# Substitutions in a nanobody designed against a BrnT family toxin

The target is a bacterial BrnT family toxin.

Target sequence: MKIEKVVIPAGIENKIESKHNVRVNEIRQALINEPRIRFAEKGNVKGNDVYVAFGRTFGGRYLSVFFVYKPENKTGIVISARDMTKKERKAYGKK

Starting nanobody, numbered sequentially rather than by an antibody scheme: EVQLVESGGGVVQPGGSLRLSCVASRINVRNAFMAWYRQTPGNQRDWLATIDTKGEKLYADSVKGRFTVSRDNAKNTVYLQMNSLRPEDTALYYCRDDVYDYWGQGTLVTVSS

All structures and binding outcomes here are computational predictions, and none comes from an assay.

## V99I

Binder residue V99, in CDR3, rests against the target's strand residues V68, I77 and I79, and isoleucine enlarges it by one carbon. The V99I change is predicted to hurt binding. No reliable bound structure emerges, but the hydrophobic patch may fit the shape of valine closely. The starting design remains the template, the best design so far and the basis of each new variant.

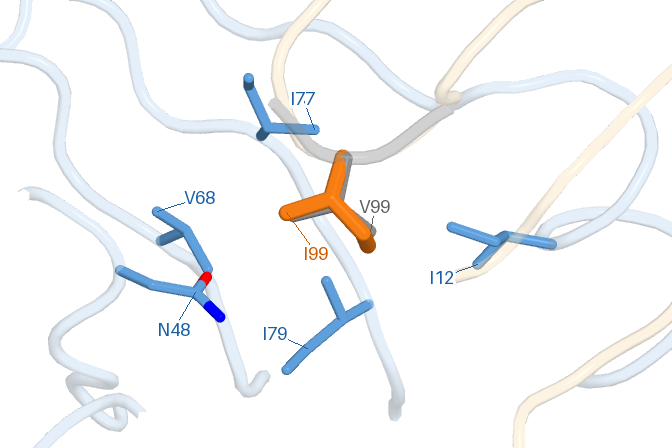
V99I, with the old side chain in gray, the new one in orange and target residues including V68, I77 and I79 in blue. Each close-up shows one of several predicted models, with close polar atoms joined by dashes; only those that persist from model to model count as bonds in the text.

## T50Y

T50 in CDR2 only grazes target G11. The T50Y variant is assessed here, and its predicted binding is weaker than the template's. The placement of the tyrosine is uncertain, though a large ring may lack room so near the target helix.

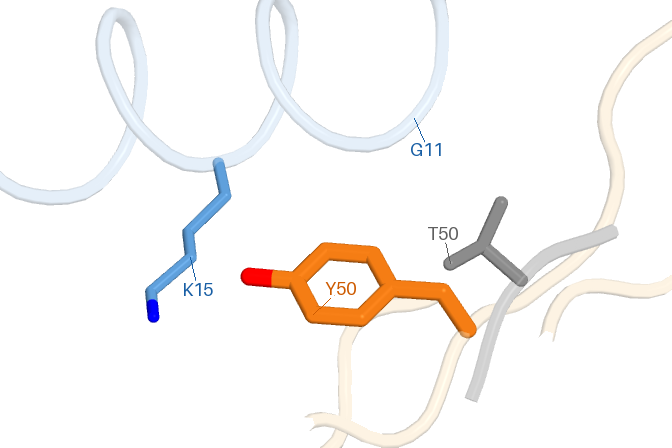
T50Y beside target G11 and K15.

## Y100M

Y100 in CDR3 hydrogen-bonds to the backbone of target N44 and lies against target N44, V45, N48 and V68. In mutant Y100M, predicted target binding is diminished. The complex cannot be modelled with confidence. Methionine has neither the ring nor the hydroxyl of tyrosine, so it probably cannot reproduce that combination of packing and hydrogen bonding.

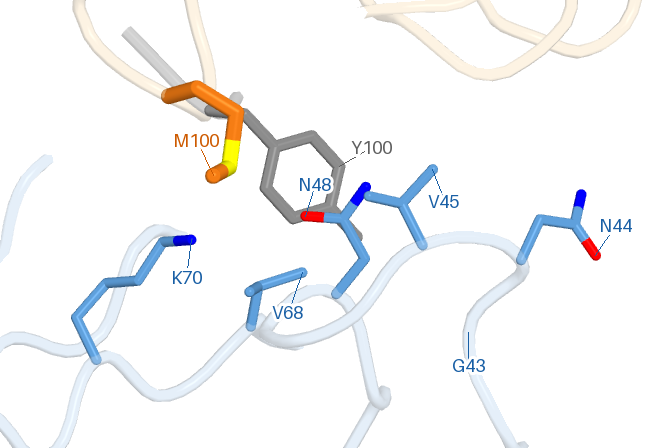
Y100M among target residues including N44, V45, N48 and V68.

## F33N

F33 in CDR1 covers target I12 and I79. The modelled interface after F33N is plausibly less stable. Although the new contacts are unresolved, a small polar amide is likely a poor replacement for an aromatic ring against two isoleucines.

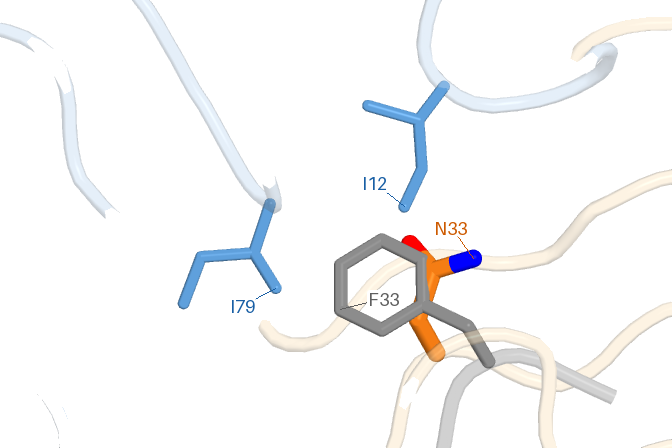
F33N with target I12 and I79.

## V99L

Leucine moves the branch point outward at binder position 99, where valine meets target V68, I77 and I79. Given V99L, predicted binding drops. There is no dependable model of this complex, but the result suggests that hydrophobicity is not enough without a matching shape.

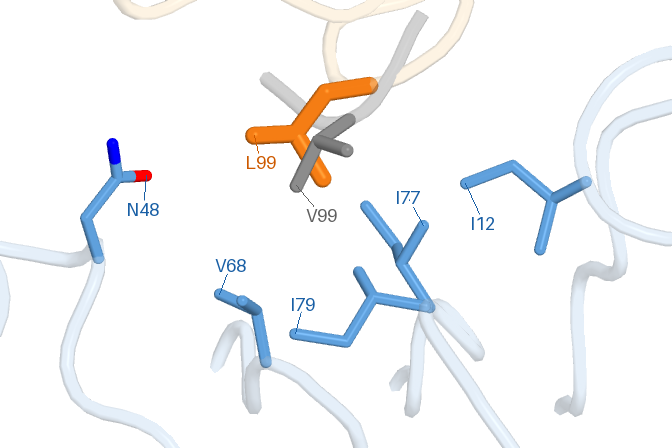
V99L near target residues including V68, I77 and I79.

## Y102G

Y102 in CDR3 makes only marginal contact with target V45, and glycine removes its side chain. The Y102G change is computed to hurt binding. The bound arrangement is uncertain, and so slight a contact does not explain the loss. The tyrosine may help hold CDR3 in shape.

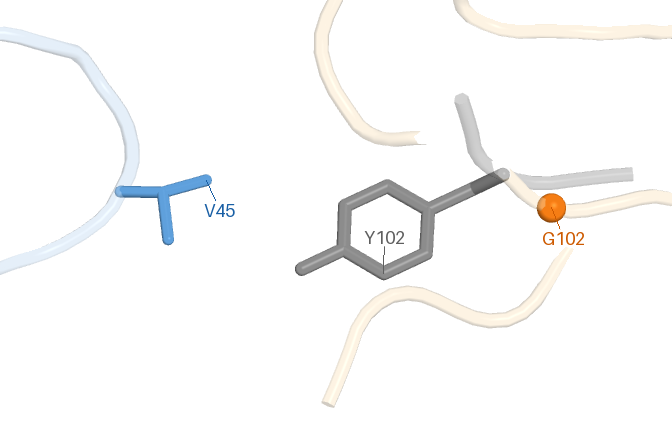
Y102G laid onto the earlier design's pose, with target V45.

## D98M

D98 in CDR3 sits against target P9. When the D98M variant is assessed, its predicted binding is weaker than that of the template. Methionine cannot be placed reliably. A nonpolar chain might seem to suit proline, but the short, charged aspartate may matter to the conformation of the binder's loop.

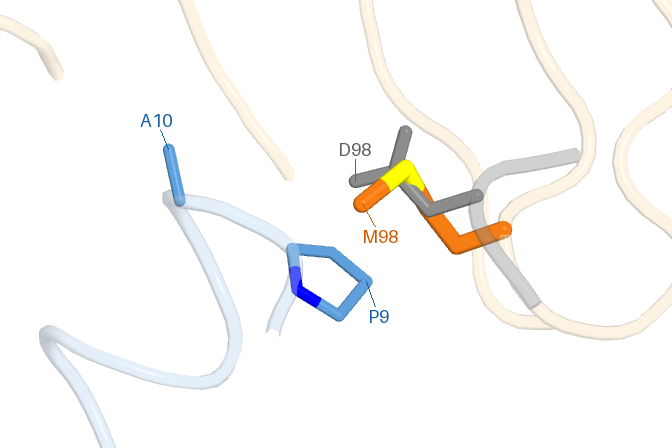
D98M laid onto the earlier design's pose, with target P9 and A10.

## Y102K

Lysine puts a flexible, positive chain in place of binder Y102, which brushes target V45. Mutant Y102K shows diminished binding in the prediction. It yields no trustworthy contacts. Together with Y102G, the result hints that the ring has a supporting role beyond touching the target.

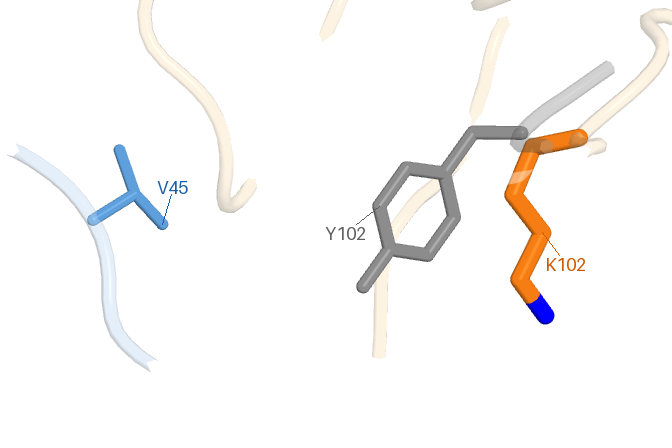
Y102K next to target V45.

## V99P

Proline replaces binder V99, the residue facing target V68, I77 and I79. Set against the template, the V99P variant is predicted to be inferior in binding. No convincing complex results. Proline changes the side-chain shape, restricts the backbone and removes its amide hydrogen, any of which could spoil a close fit.

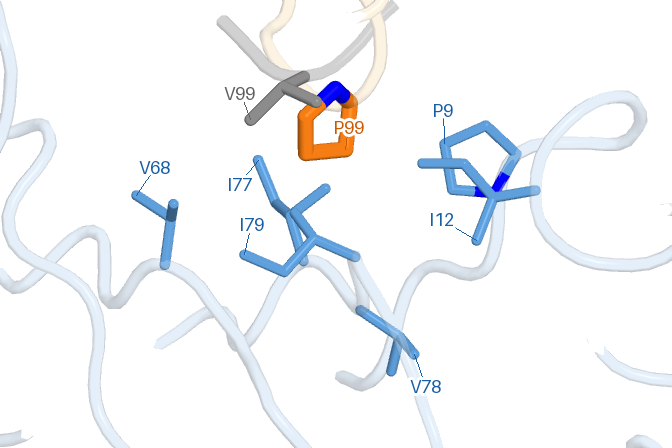
V99P with target residues including P9, V68, I77 and I79.

## D101W

D101 in CDR3 has no consistent contact with the target. After D101W, the predicted interface is plausibly less stable. The position of the tryptophan is uncertain, and contacts offer no explanation. Its bulk, or the loss of the aspartate, may disturb the neighbouring binder residues V99 and Y100.

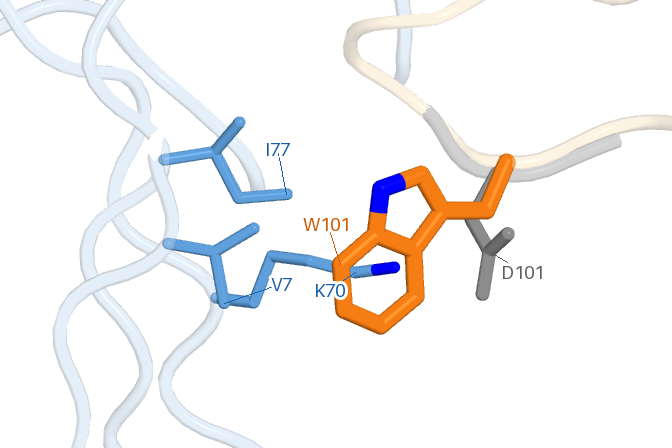
D101W with target V7, K70 and I77.

## Y100F

Phenylalanine removes only the hydroxyl from binder Y100, which hydrogen-bonds to the target's N44 backbone and contacts N44, V45, N48 and V68. Computed binding, given Y100F, drops. The variant has no well-defined bound structure. Because the ring is retained, the result suggests that the hydroxyl itself matters, probably through hydrogen bonding to the target loop.

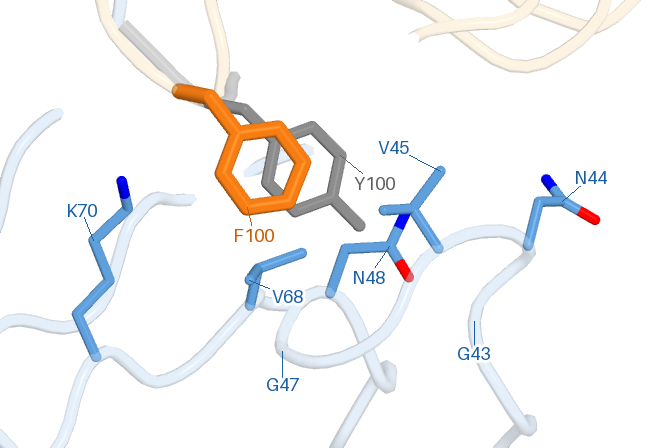
Y100F among target residues including N44, V45, N48 and V68.

## D98H

Histidine replaces binder D98, which leans on target P9. The D98H change is expected to hurt binding. Its contacts cannot be assigned with confidence. As with methionine, a larger residue without the negative charge fares worse, although size and charge cannot be separated here.

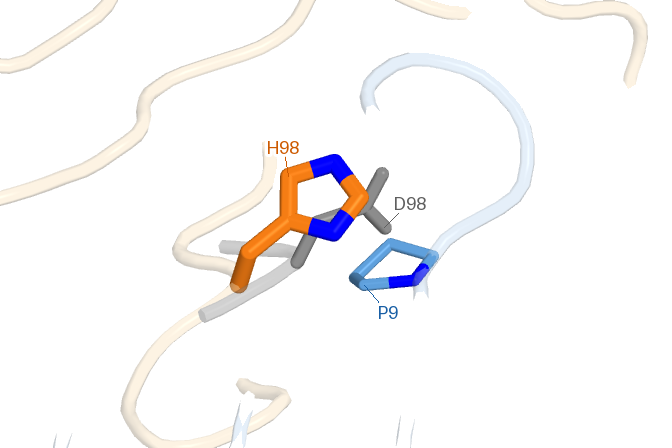
D98H beside target P9.

## L58R

L58 in CDR2 lies along target helix residues N14 and K15. The L58R variant is assessed against the template, still the starting design, and its predicted binding is stronger.

R58 keeps the contact with target K15 and adds a hydrogen bond to target S18, while binder E56 loses its salt bridge to K15. The long arginine probably suits this polar helix face because its stem can pack while its tip donates hydrogen bonds. L58R is carried forward.

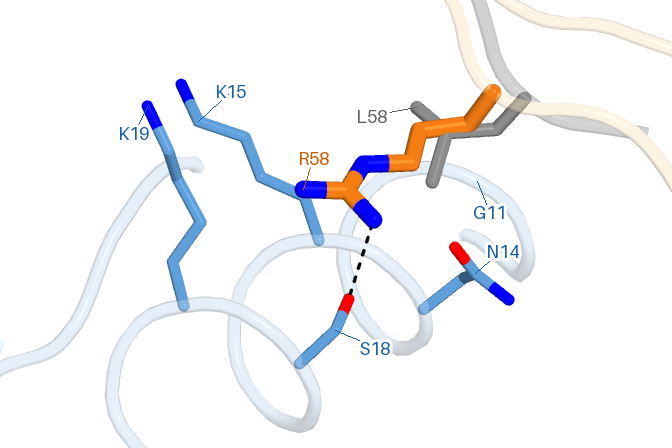
L58R with target residues including N14, K15 and S18.

## D52Y

D52 in CDR2 forms a salt bridge with target K15. In mutant D52Y, predicted binding is roughly preserved.

Y52 hydrogen-bonds to the backbone of target G11 and I12 and rests against I12 and K15, while binder E56 regains its salt bridge to K15. These gains appear to offset the lost ion pair without exceeding it. The template keeps D52.

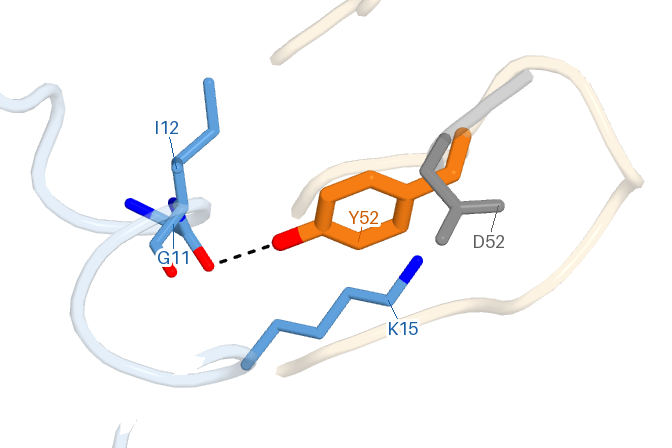
D52Y with target G11, I12 and K15.

## R58K

Lysine retains the positive charge of binder R58, which contacts target K15 and hydrogen-bonds to S18. The R58K variant is set against the template, and its predicted binding is far inferior.

No reliable complex is obtained. Positive charge alone is therefore unlikely to explain the benefit of arginine. Lysine may fail to reach target S18 while still bringing a like charge close to K15. R58 stays.

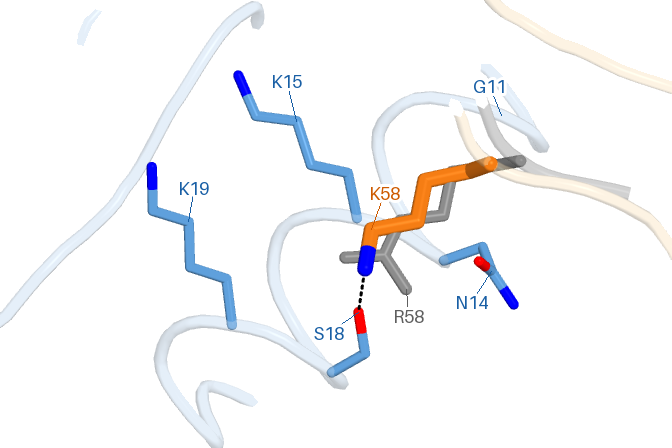
R58K with target residues including N14, K15, S18 and K19.

## V99I on the L58R template

Isoleucine again replaces binder V99 against target V68, I77 and I79, now with R58 present. The modelled interface after V99I is plausibly less stable.

I99 touches target I12, V68 and I79 but no longer I77. Binder F33 also loses contact with target I79, and binder Y100 loses a hydrogen bond that it makes in this template to the target's N48 backbone. The extra carbon seems to displace its neighbours, consistent with a site sized for valine. V99 is retained.

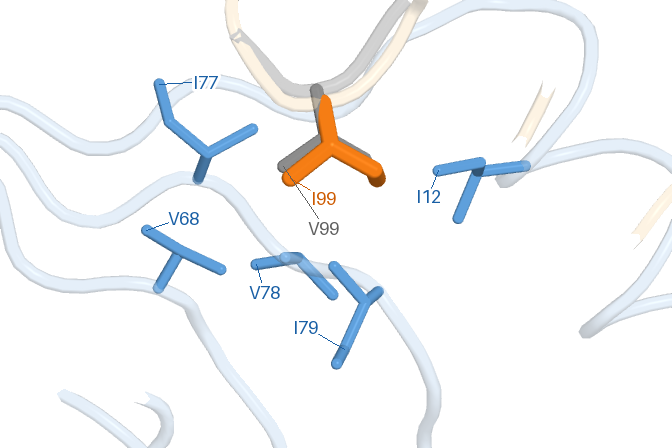
V99I with target I12, V68, I77, V78 and I79.

## F33Y

Tyrosine adds a hydroxyl to binder F33, whose ring lies on target I12 and I79. Predicted binding, given F33Y, rises.

Y33 touches the same two isoleucines, and binder Y100 loses its packing against target N48. No new hydrogen bond to the target appears, so the contacts do not explain the gain. Alongside F33N, the result suggests that polarity is acceptable here if the aromatic ring remains. F33Y joins L58R in the template.

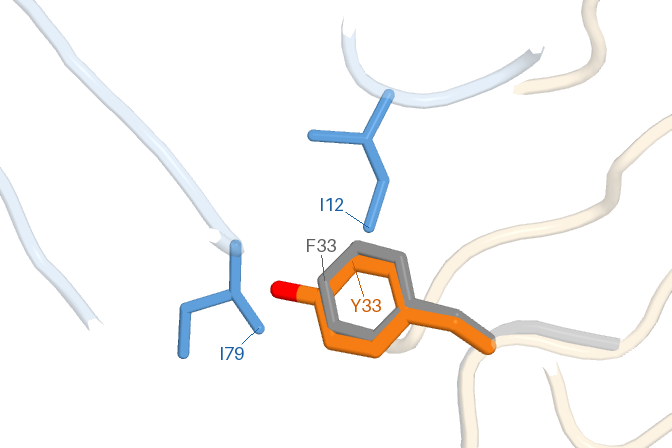
F33Y against target I12 and I79.

## E56D

In the template, CDR2 residue E56 contacts target K19 and forms a salt bridge with it. Aspartate keeps the charge on a shorter chain. The E56D change is predicted to help binding.

D56 forms salt bridges with both target K15 and K19, and binder Y100 recovers its packing against target N48. The shorter chain may hold its carboxylate where both lysines can reach it. E56D is carried forward.

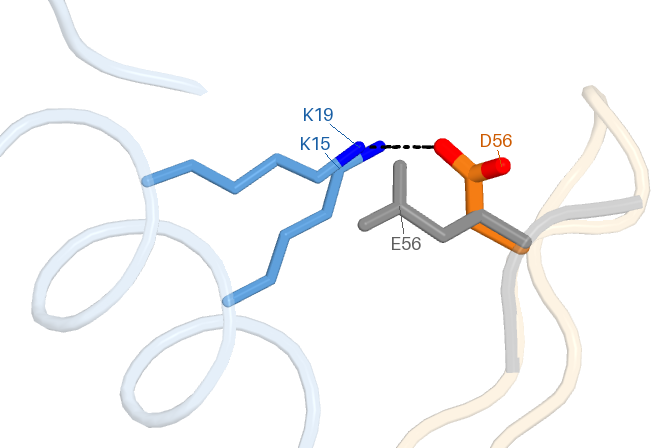
E56D with target K15 and K19.

## K54E

K54 in CDR2 makes no lasting contact with the target, and glutamate reverses its charge. On assessment, the K54E variant has stronger predicted binding than the template.

E54 forms a salt bridge with target K15, while binder D56 gives up its own bridge to that lysine. Since one bridge replaces another, the gain may come from broader charge complementarity, with an acid replacing a base near a positively charged helix. K54E is kept.

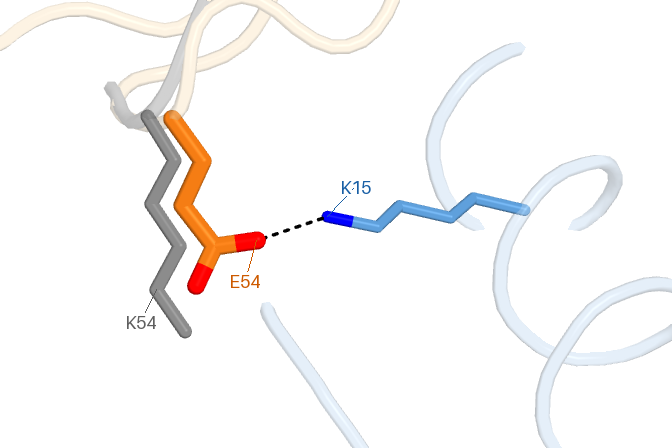
K54E beside target K15.

## The final design and what the target favors

The best design overall combines F33Y, K54E, E56D and L58R. It is predicted to bind far better than the starting nanobody, and its interface is modelled with confidence.

Final sequence: EVQLVESGGGVVQPGGSLRLSCVASRINVRNAYMAWYRQTPGNQRDWLATIDTEGDKRYADSVKGRFTVSRDNAKNTVYLQMNSLRPEDTALYYCRDDVYDYWGQGTLVTVSS

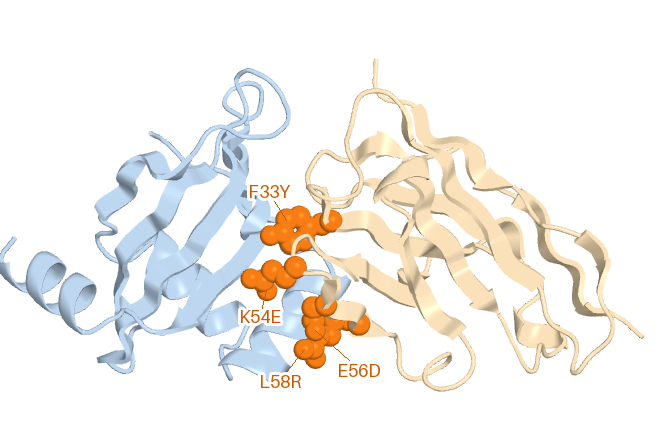
The final complex, with the target in pale blue, the binder in pale orange and the side chains from F33Y, K54E, E56D and L58R as orange spheres.

On the target's hydrophobic surface, the predictions favor a close fit. Binder position 99 prefers valine against target V68, I77 and I79, and its backbone also hydrogen-bonds to target K70 in the final model. Position 33 calls for an aromatic ring over target I12 and I79, with tyrosine the best of those tried. Position 100 favors tyrosine with its hydroxyl intact, bonding to the backbone of target N44 and N48.

Along the target helix, the predictions favor an acidic CDR2. In the final model, binder D52 and E54 form salt bridges with target K15 and D56 lies against it, although the D56 bridge to K19 is not evident there. Position 52 also tolerates tyrosine. Position 58 favors arginine, which reaches target S18. Binder N31 bonds through its backbone to target N44, and framework W47 covers target A10, G11 and N14, but neither position is varied.

The predictions argue against isoleucine, leucine or proline at binder position 99, removing the hydroxyl at 100 or the ring at 33, and treating lysine as equivalent to arginine at 58. They also disfavor the bulkier residues tried at 50, 98 and 101, and glycine or lysine at 102, so a residue with little target contact should not be assumed free to change.